The target is an Imm1 family immunity protein from Streptomyces, and the sequence used may be one domain of it. Its site combines exposed strand edges, hydrophobic helix residues and several loops.

Target sequence: MPLYLKSQSEVDSYLDEIFMEDSRSNSYADLAFQIVKDVPGDKMYAPAPDNMLSVGINFAAGYGGLIWYCDGSLSRQVSAEFGHDVAHHPWVSLNPDPPHRDPRVMSDASCPTFFDRISTVPLPVIHAVVEEYFHAGTGFRPAKVQWAKGYYTGELDAEVAEA

Starting design, an 81-residue minibinder: MILEAYQFSEHGIRVLSLVEEGDDLYVLFSLRRGRIFVRLDDDGNLSAVEVDGDDEDEYRSASFLSMLYFPIRRIFFRFFR

Backbone model:
Amino acid sequence: MPLYLKSQSEVDSYLDEIFMEDSRSNSYADLAFQIVKDVPGDKMYAPAPDNMLSVGINFAAGYGGLIWYCDGSLSRQVSAEFGHDVAHHPWVSLNPDPPHRDPRVMSDASCPTFFDRISTVPLPVIHAVVEEYFHAGTGFRPAKVQWAKGYYTGELDAEVAEA
Amino acid sequence: MILEAYQFSEHGIRVLSLVEEGDDLYVLFSLRRGRIFVRLDDDGNLSAVEVDGDDEDEYRSASFLSMLYFPIRRIFFRFFR
Repeated sequence: MPLYLKSQSEVDSYLDEIFMEDSRSNSYADLAFQIVKDVPGDKMYAPAPDNMLSVGINFAAGYGGLIWYCDGSLSRQVSAEFGHDVAHHPWVSLNPDPPHRDPRVMSDASCPTFFDRISTVPLPVIHAVVEEYFHAGTGFRPAKVQWAKGYYTGELDAEVAEA
Repeated sequence: MILEAYQFSEHGIRVLSLVEEGDDLYVLFSLRRGRIFVRLDDDGNLSAVEVDGDDEDEYRSASFLSMLYFPIRRIFFRFFR
């Protein structure tokens, strides 16, 4: 079940619990975050979210990767403020100083797919980005990490990967 | 503002079947403790069609269904593009 985190201390506690689990030597996390206005009540259906920050983590490697996208009414706001491209593509994290060895961070365990090595960031960067996402409360693309065009699978756009 | 947070790995979410019918998408998910059959309607909303397992009331809730949008978007990207 989703948790509904309403304060910075709740967000910090959630992340601390996730990052302090050391029992899984090859364990991973596949996290998702959305800014919402209300906790779903007694609704018989779930409306589509207008923002998503997805995070994959390889705890043993100490690295993760991020995917962000927007939709619906937030897409119109993002397009007006940041441009059409930002609003109409998934974005994947980009690390200007990537680890020398591919940390094998899963982006989608069901398939599976993996983040490219150049998309992987240290866990403290993940923590800072999620804190920014909550603090801003807009659902806009976080600024504390670099981004490149990619896919919902966490893979970089072919043109970005070839450059 | 509220941050909705979840882990996909806690539920073992896998797609078993996916059928497009008219403007609707129907998806059968395998979960760690059951199965859920969902409908994505032409307005973009998810609803539970059938639930089988120990946590039936939980799996029918809007909070649970909200977790399935991203898996559906990924699978739709892989199968229909």

Nothing here has been tested in the lab; all structures and effects on binding are computed.

The binder's first strand pairs with two target segments, L3 to L5 and D30 to V36. Its fifth strand meets the loop around A46, and its second helix runs from that loop to Y152 and D108. Below, residues written with a letter and number are the target's, while numbered positions are the binder's. Each variant is built on and compared with the template, the best design so far.

## Variant 1: positions 3 and 58

With L to E at position 3 and E to R at position 58, affinity will probably fall sharply. The leucine, on the first strand, sits among L5, V11, F33, Y133 and F134, while the glutamate, on the first helix, touches M1. The variant yields no reliable pose. Burying a charge in that hydrophobic pocket is the likely problem, although the mutations are not separated.

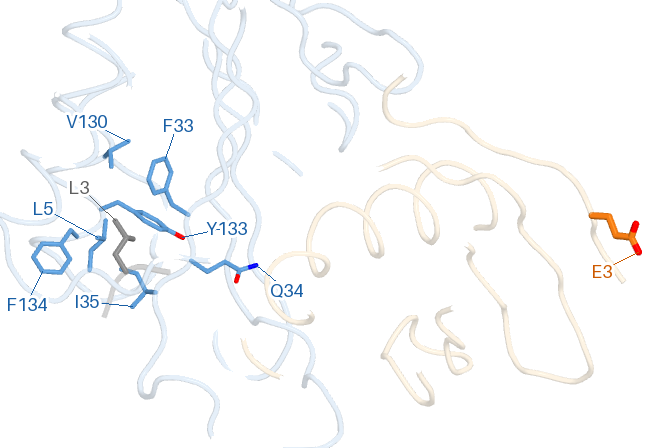
L to E at position 3, overlaid on the earlier pose near L5, F33 and F134, with the old side chain gray, the new one orange and target residues blue. Here and below, any dashes link polar atoms that lie close in one sampled model; the text goes by what most predictions agree on, which may be fewer bonds.

## Variant 2: position 46

Carrying L to Q at position 46, the complex appears far less stable than with the template. The fifth strand loses its backbone hydrogen bond to A46, as does the tyrosine at position 69. Glutamine has the same backbone atoms, so the leucine side chain may help hold this strand in place.

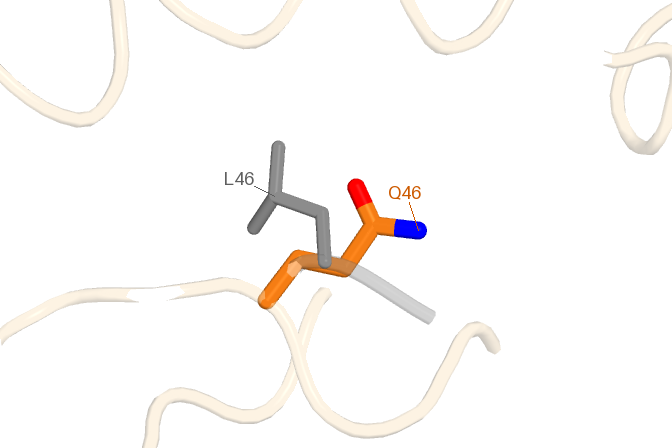
L to Q at position 46, with the old binder overlaid on the new pose and no target residue close enough to draw.

## Variant 3: position 3

For L to V at position 3, predicted affinity is much lower. Valine keeps the backbone bond to L5 and contact with F33 and F134, but no longer reaches V11 or Y133. It seems too short to fill the pocket.

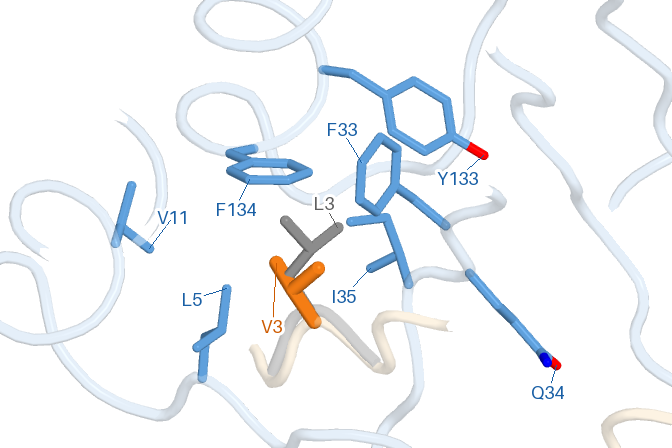
L to V at position 3, with L5, V11, F33, Y133 and F134.

## Variant 4: position 3

The variant with L to F at position 3 is expected to lose affinity, though less than with valine. The ring adds I35 and V130 but gives up V11. More bulk is evidently not enough, and the pocket seems to prefer leucine's shape.

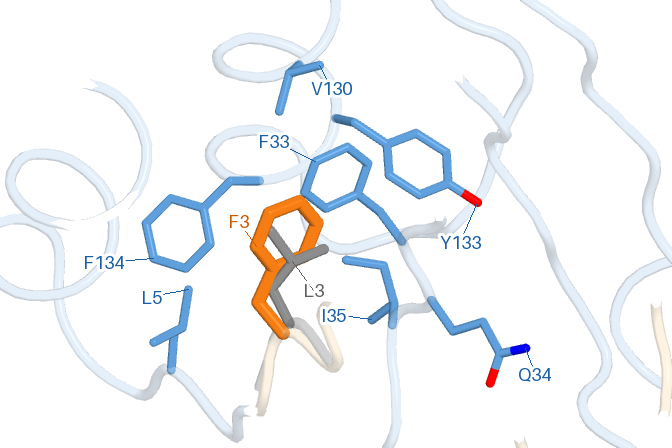
L to F at position 3, with L5, F33, I35, V130 and Y133.

## Variant 5: position 4

With E to R at position 4, affinity will probably increase. Arginine keeps the backbone pairing with Q34 and the packing against P2, Y4 and V36. It trades glutamate's hydrogen bond to Y4 for one to Q34, and its long side chain also lies against Q34, which may explain the gain. This becomes the template.

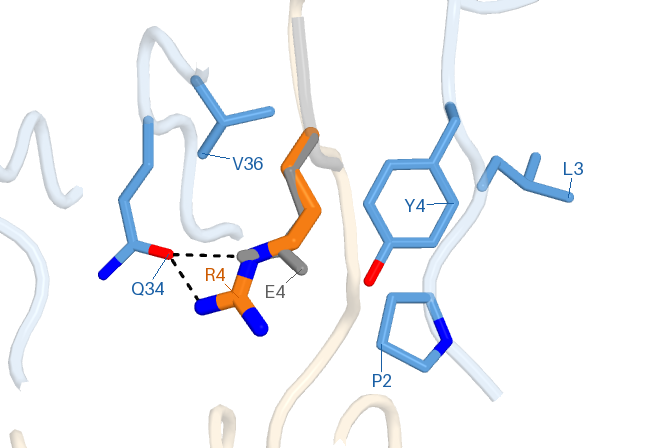
E to R at position 4, with P2, Y4, Q34 and V36.

## Variant 6: positions 64, 69, 70 and 77

Carrying F to L at position 64, Y to A at 69, F to M at 70 and F to I at 77, the complex appears far less stable. These second-helix rings cover M1, the A46 to P49 loop, the M52 patch and Y151 to T153, respectively. Without them no dependable pose emerges, and no single mutation can be blamed.

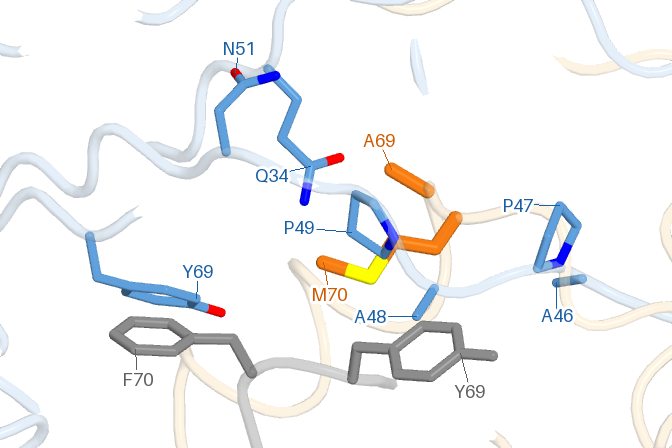
Y to A at position 69 and F to M at 70, overlaid on the earlier pose near A46 to P49 and Y69.

## Variant 7: positions 7, 11, 45 and 63

For Q to G at position 7, H to Y at 11, N to V at 45 and S to W at 63, computed affinity is much lower. Glycine only grazes L31, and valine loses Y45. Tryptophan leans on M1 and P2 but lacks serine's hydrogen bond to Y4, while tyrosine preserves the bond to M1. The fifth strand's backbone bonds to A46 and A48 also vanish, a plausible part of the cost.

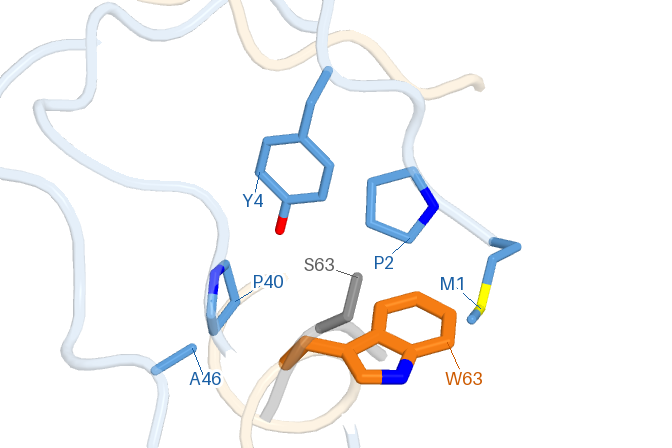
S to W at position 63, with M1, P2 and Y4.

## Variant 8: positions 64 and 70

The variant with F to E at position 64 and F to Q at 70 is predicted to lose much of its affinity. No trustworthy pose results. The first ring rests on M1 and the second on M52, S54, Y69 and Y152, largely nonpolar surfaces that polar side chains probably cover poorly.

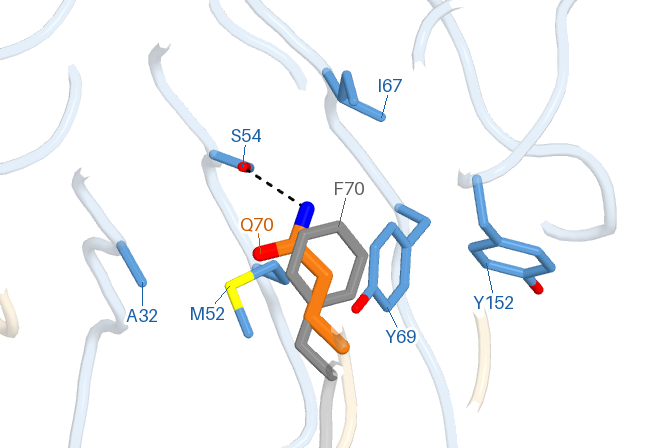
F to Q at position 70, with M52, S54, Y69 and Y152.

## Variant 9: positions 44, 62, 69 and 73

With G to F at position 44, A to W at 62, Y to W at 69 and R to H at 73, affinity will probably drop steeply. Position 44 loses its backbone bond to A48, and position 69 retains only packing on A48. Histidine lacks arginine's salt bridge to D71. Position 62 gains A46 and P47, but so much added bulk may crowd this loop.

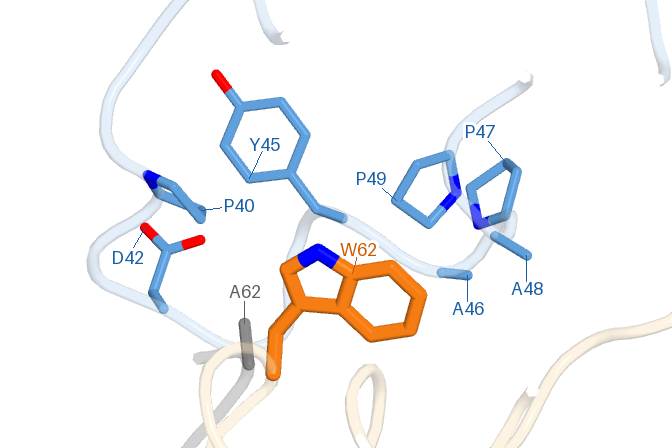
A to W at position 62, with P40, A46 and P47.

## Variant 10: positions 4 and 69

Carrying R to Q at position 4 and Y to W at 69, the complex appears about as stable as with the template, which stays. Glutamine keeps arginine's packing without the side-chain bond to Q34. Tryptophan covers P47 to P49 and hydrogen-bonds to the loop backbone, much as tyrosine does. It thus seems tolerable here, suggesting that variant 9's loss involves its other mutations.

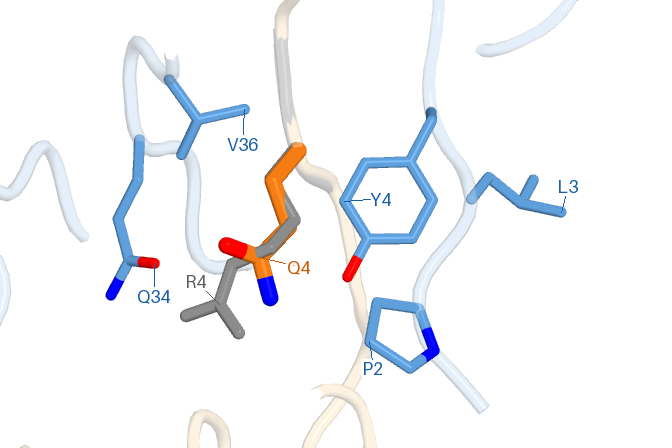
R to Q at position 4, with P2, Y4, Q34 and V36.

## Variant 11: positions 65 and 69

For L to Y at position 65 and Y to L at 69, predicted affinity is far lower. Position 65 gives up Y45 and only brushes M44. Leucine at 69 has no side-chain donor for the A46 and A48 backbone and hardly reaches the loop. The fifth strand detaches too, suggesting that these contacts support one another.

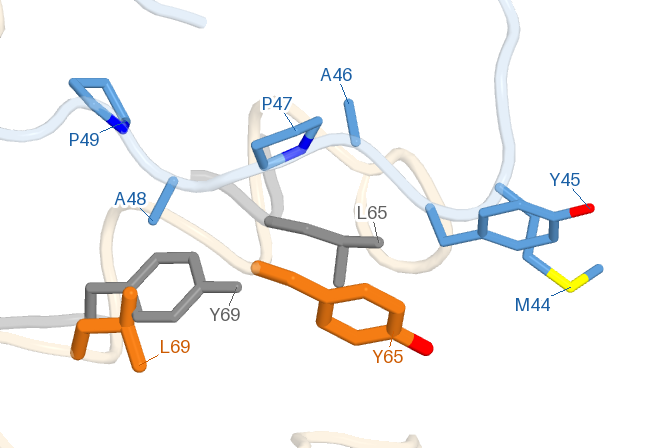
L to Y at position 65 and Y to L at 69, with M44 to P49.

## Variant 12: positions 4 and 70

The variant with R to L at position 4 and F to N at 70 is expected to lose substantial affinity. Leucine keeps the strand pairing but loses P2 and the side-chain bond to Q34. Asparagine hydrogen-bonds to S54 and Y69, yet packs only on M52. Those bonds may be poor compensation for the ring, although either mutation could contribute.

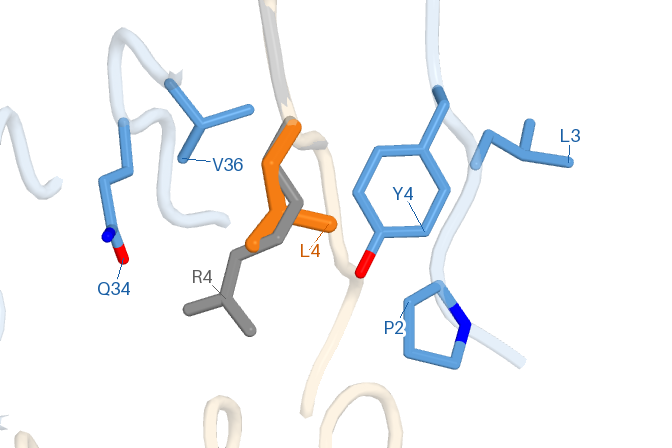
R to L at position 4, with P2, Y4, Q34 and V36.

## Variant 13: positions 7 and 9

With Q to F at position 7 and S to Y at 9, affinity will probably decrease. Phenylalanine adds I18 and A29 to the L31 contact, while tyrosine, in the loop after the first strand, loses serine's contact with Y28. The contacts do not settle which change matters.

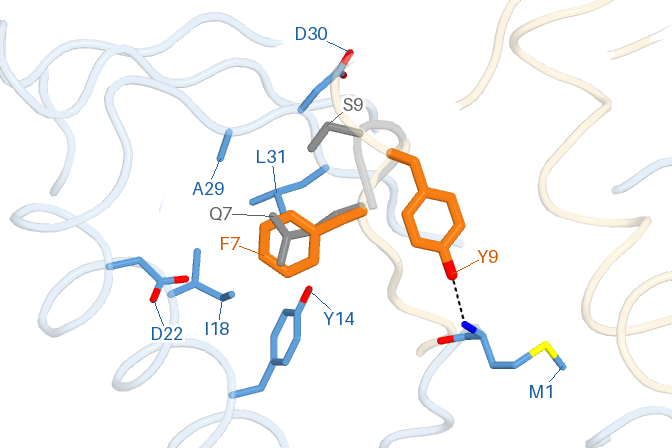
Q to F at position 7 and S to Y at 9, with I18, A29 and L31.

## Variant 14: positions 9 and 73

Carrying S to Q at position 9 and R to K at 73, the complex appears more stable. Glutamine keeps Y28, adds A29 and hydrogen-bonds to the D30 backbone. Lysine retains the D71 salt bridge and packing on Y69 and Y152, losing the hydrogen bond to Y152. The new contacts hint at glutamine as the cause, but it is not tested alone. Both mutations enter the template.

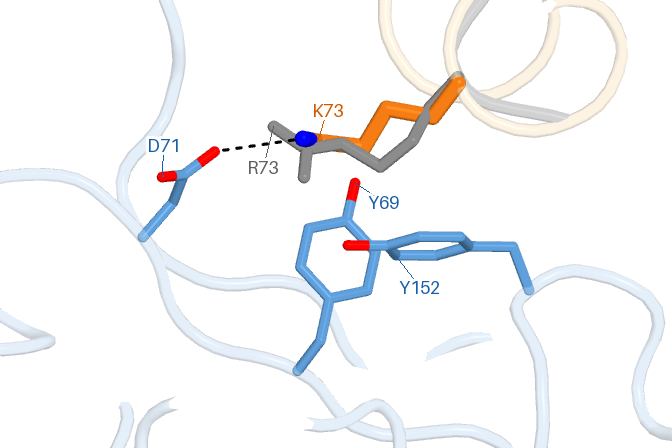
R to K at position 73, with Y69, D71 and Y152.

## Variant 15: position 61

For S to F at position 61, computed affinity is much lower. Both side chains only skim the target from the loop before the second helix. However, positions 44 to 46 lose their hold on A48, Y45 and A46, so the ring may displace the neighboring target loop.

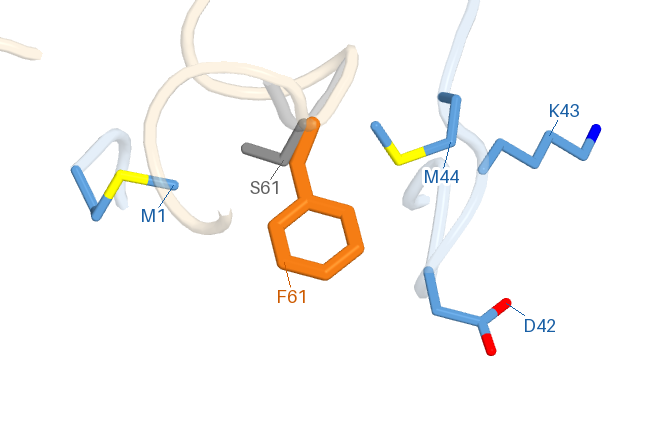
S to F at position 61, with M1, D42, K43 and M44.

## Variant 16: positions 5 and 6

The variant with A to K at position 5 and Y to N at 6 is predicted to suffer a large loss of affinity. Alanine pairs with L3 and fits against Y14 and F33, whereas lysine ends up salt-bridged to D30. Asparagine loses tyrosine's contacts with P2 and A32. The strand seems to slip out of register, perhaps because lysine cannot fit alanine's nonpolar space.

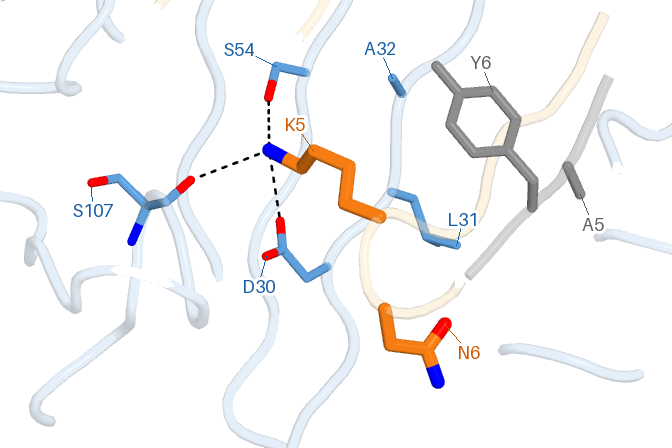
A to K at position 5 and Y to N at 6, with the old binder overlaid on the new pose near D30, L31 and A32.

## Variant 17: positions 6, 9, 60 and 66

With Y to L at position 6, Q to N at 9, R to N at 60 and S to G at 66, affinity will probably fall sharply. Leucine keeps P2 and A32, and position 9 still bonds to D30, but position 60 loses M44. Position 66 has little contact either way, though glycine may loosen the second helix. The contacts offer no clear cause.

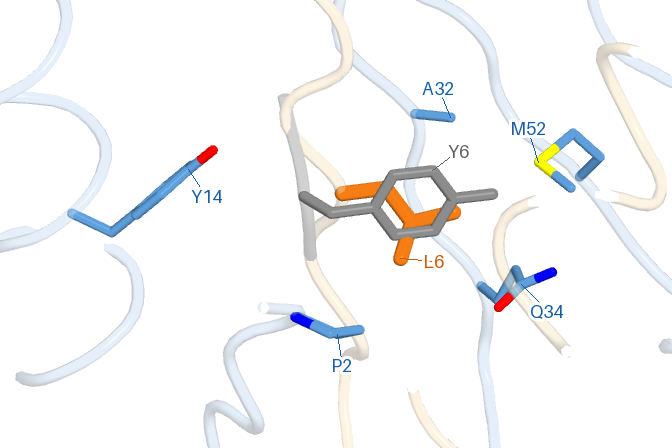
Y to L at position 6, with P2, Y14 and A32.

## Variant 18: positions 1, 6, 11 and 35

Carrying M to P at position 1, Y to F at 6, H to Y at 11 and R to E at 35, the complex appears more stable. Proline exchanges I35 and K37 for F134 while keeping G137. Phenylalanine keeps the A32 backbone bond and packs on M1 and P2, so the hydroxyl seems dispensable. Position 11 still bonds to M1, and position 35 makes no lasting contact before or after. Credit cannot be divided, and all four are kept.

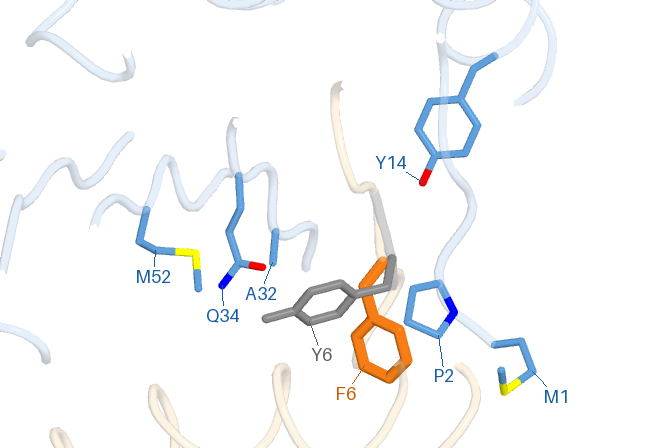
Y to F at position 6, with M1, P2 and A32.

## What the target wants

The best design combines the mutations of variants 5, 14 and 18, and is predicted to bind far better than the start.

Final sequence: PILRAFQFQEYGIRVLSLVEEGDDLYVLFSLRRGEIFVRLDDDGNLSAVEVDGDDEDEYRSASFLSMLYFPIKRIFFRFFR

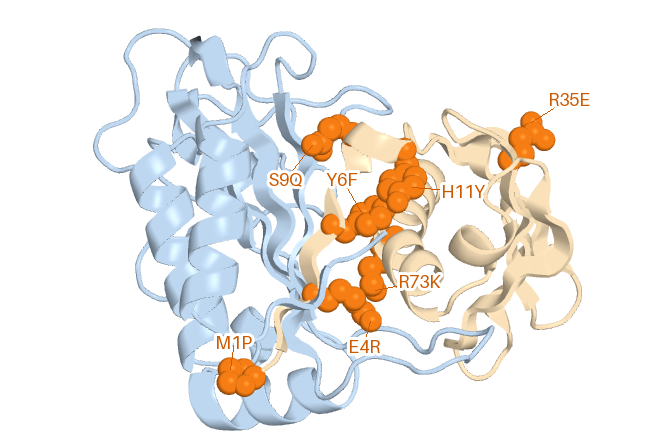
The final complex, with the target pale blue, the binder pale orange and side chains that differ from the start as orange spheres.

The predictions favor a first strand held in register with the target's strands. Position 3 prefers leucine to either a shorter or a bulkier side chain. Position 4 suits a long polar residue against Q34, with arginine the best supported. The favored designs also keep alanine at 5 and a ring at 6, and carry glutamine at 9, though evidence for these comes from combined mutations.

On the second helix, the predictions favor a hydrogen-bonding aromatic at 69 for the A46 to P49 loop, phenylalanine at 70 over M52, and a positive charge at 73 for D71. These preferences also rest on combined mutations. The arginines at 74 and 78 pair with D108 but are never varied.

Avoid charge at positions 3 and 5, polar replacements at 46 and 70, and bulk at 61. Above all, preserve the fifth strand's backbone bond to A46, whose loss repeatedly accompanies large predicted drops in affinity.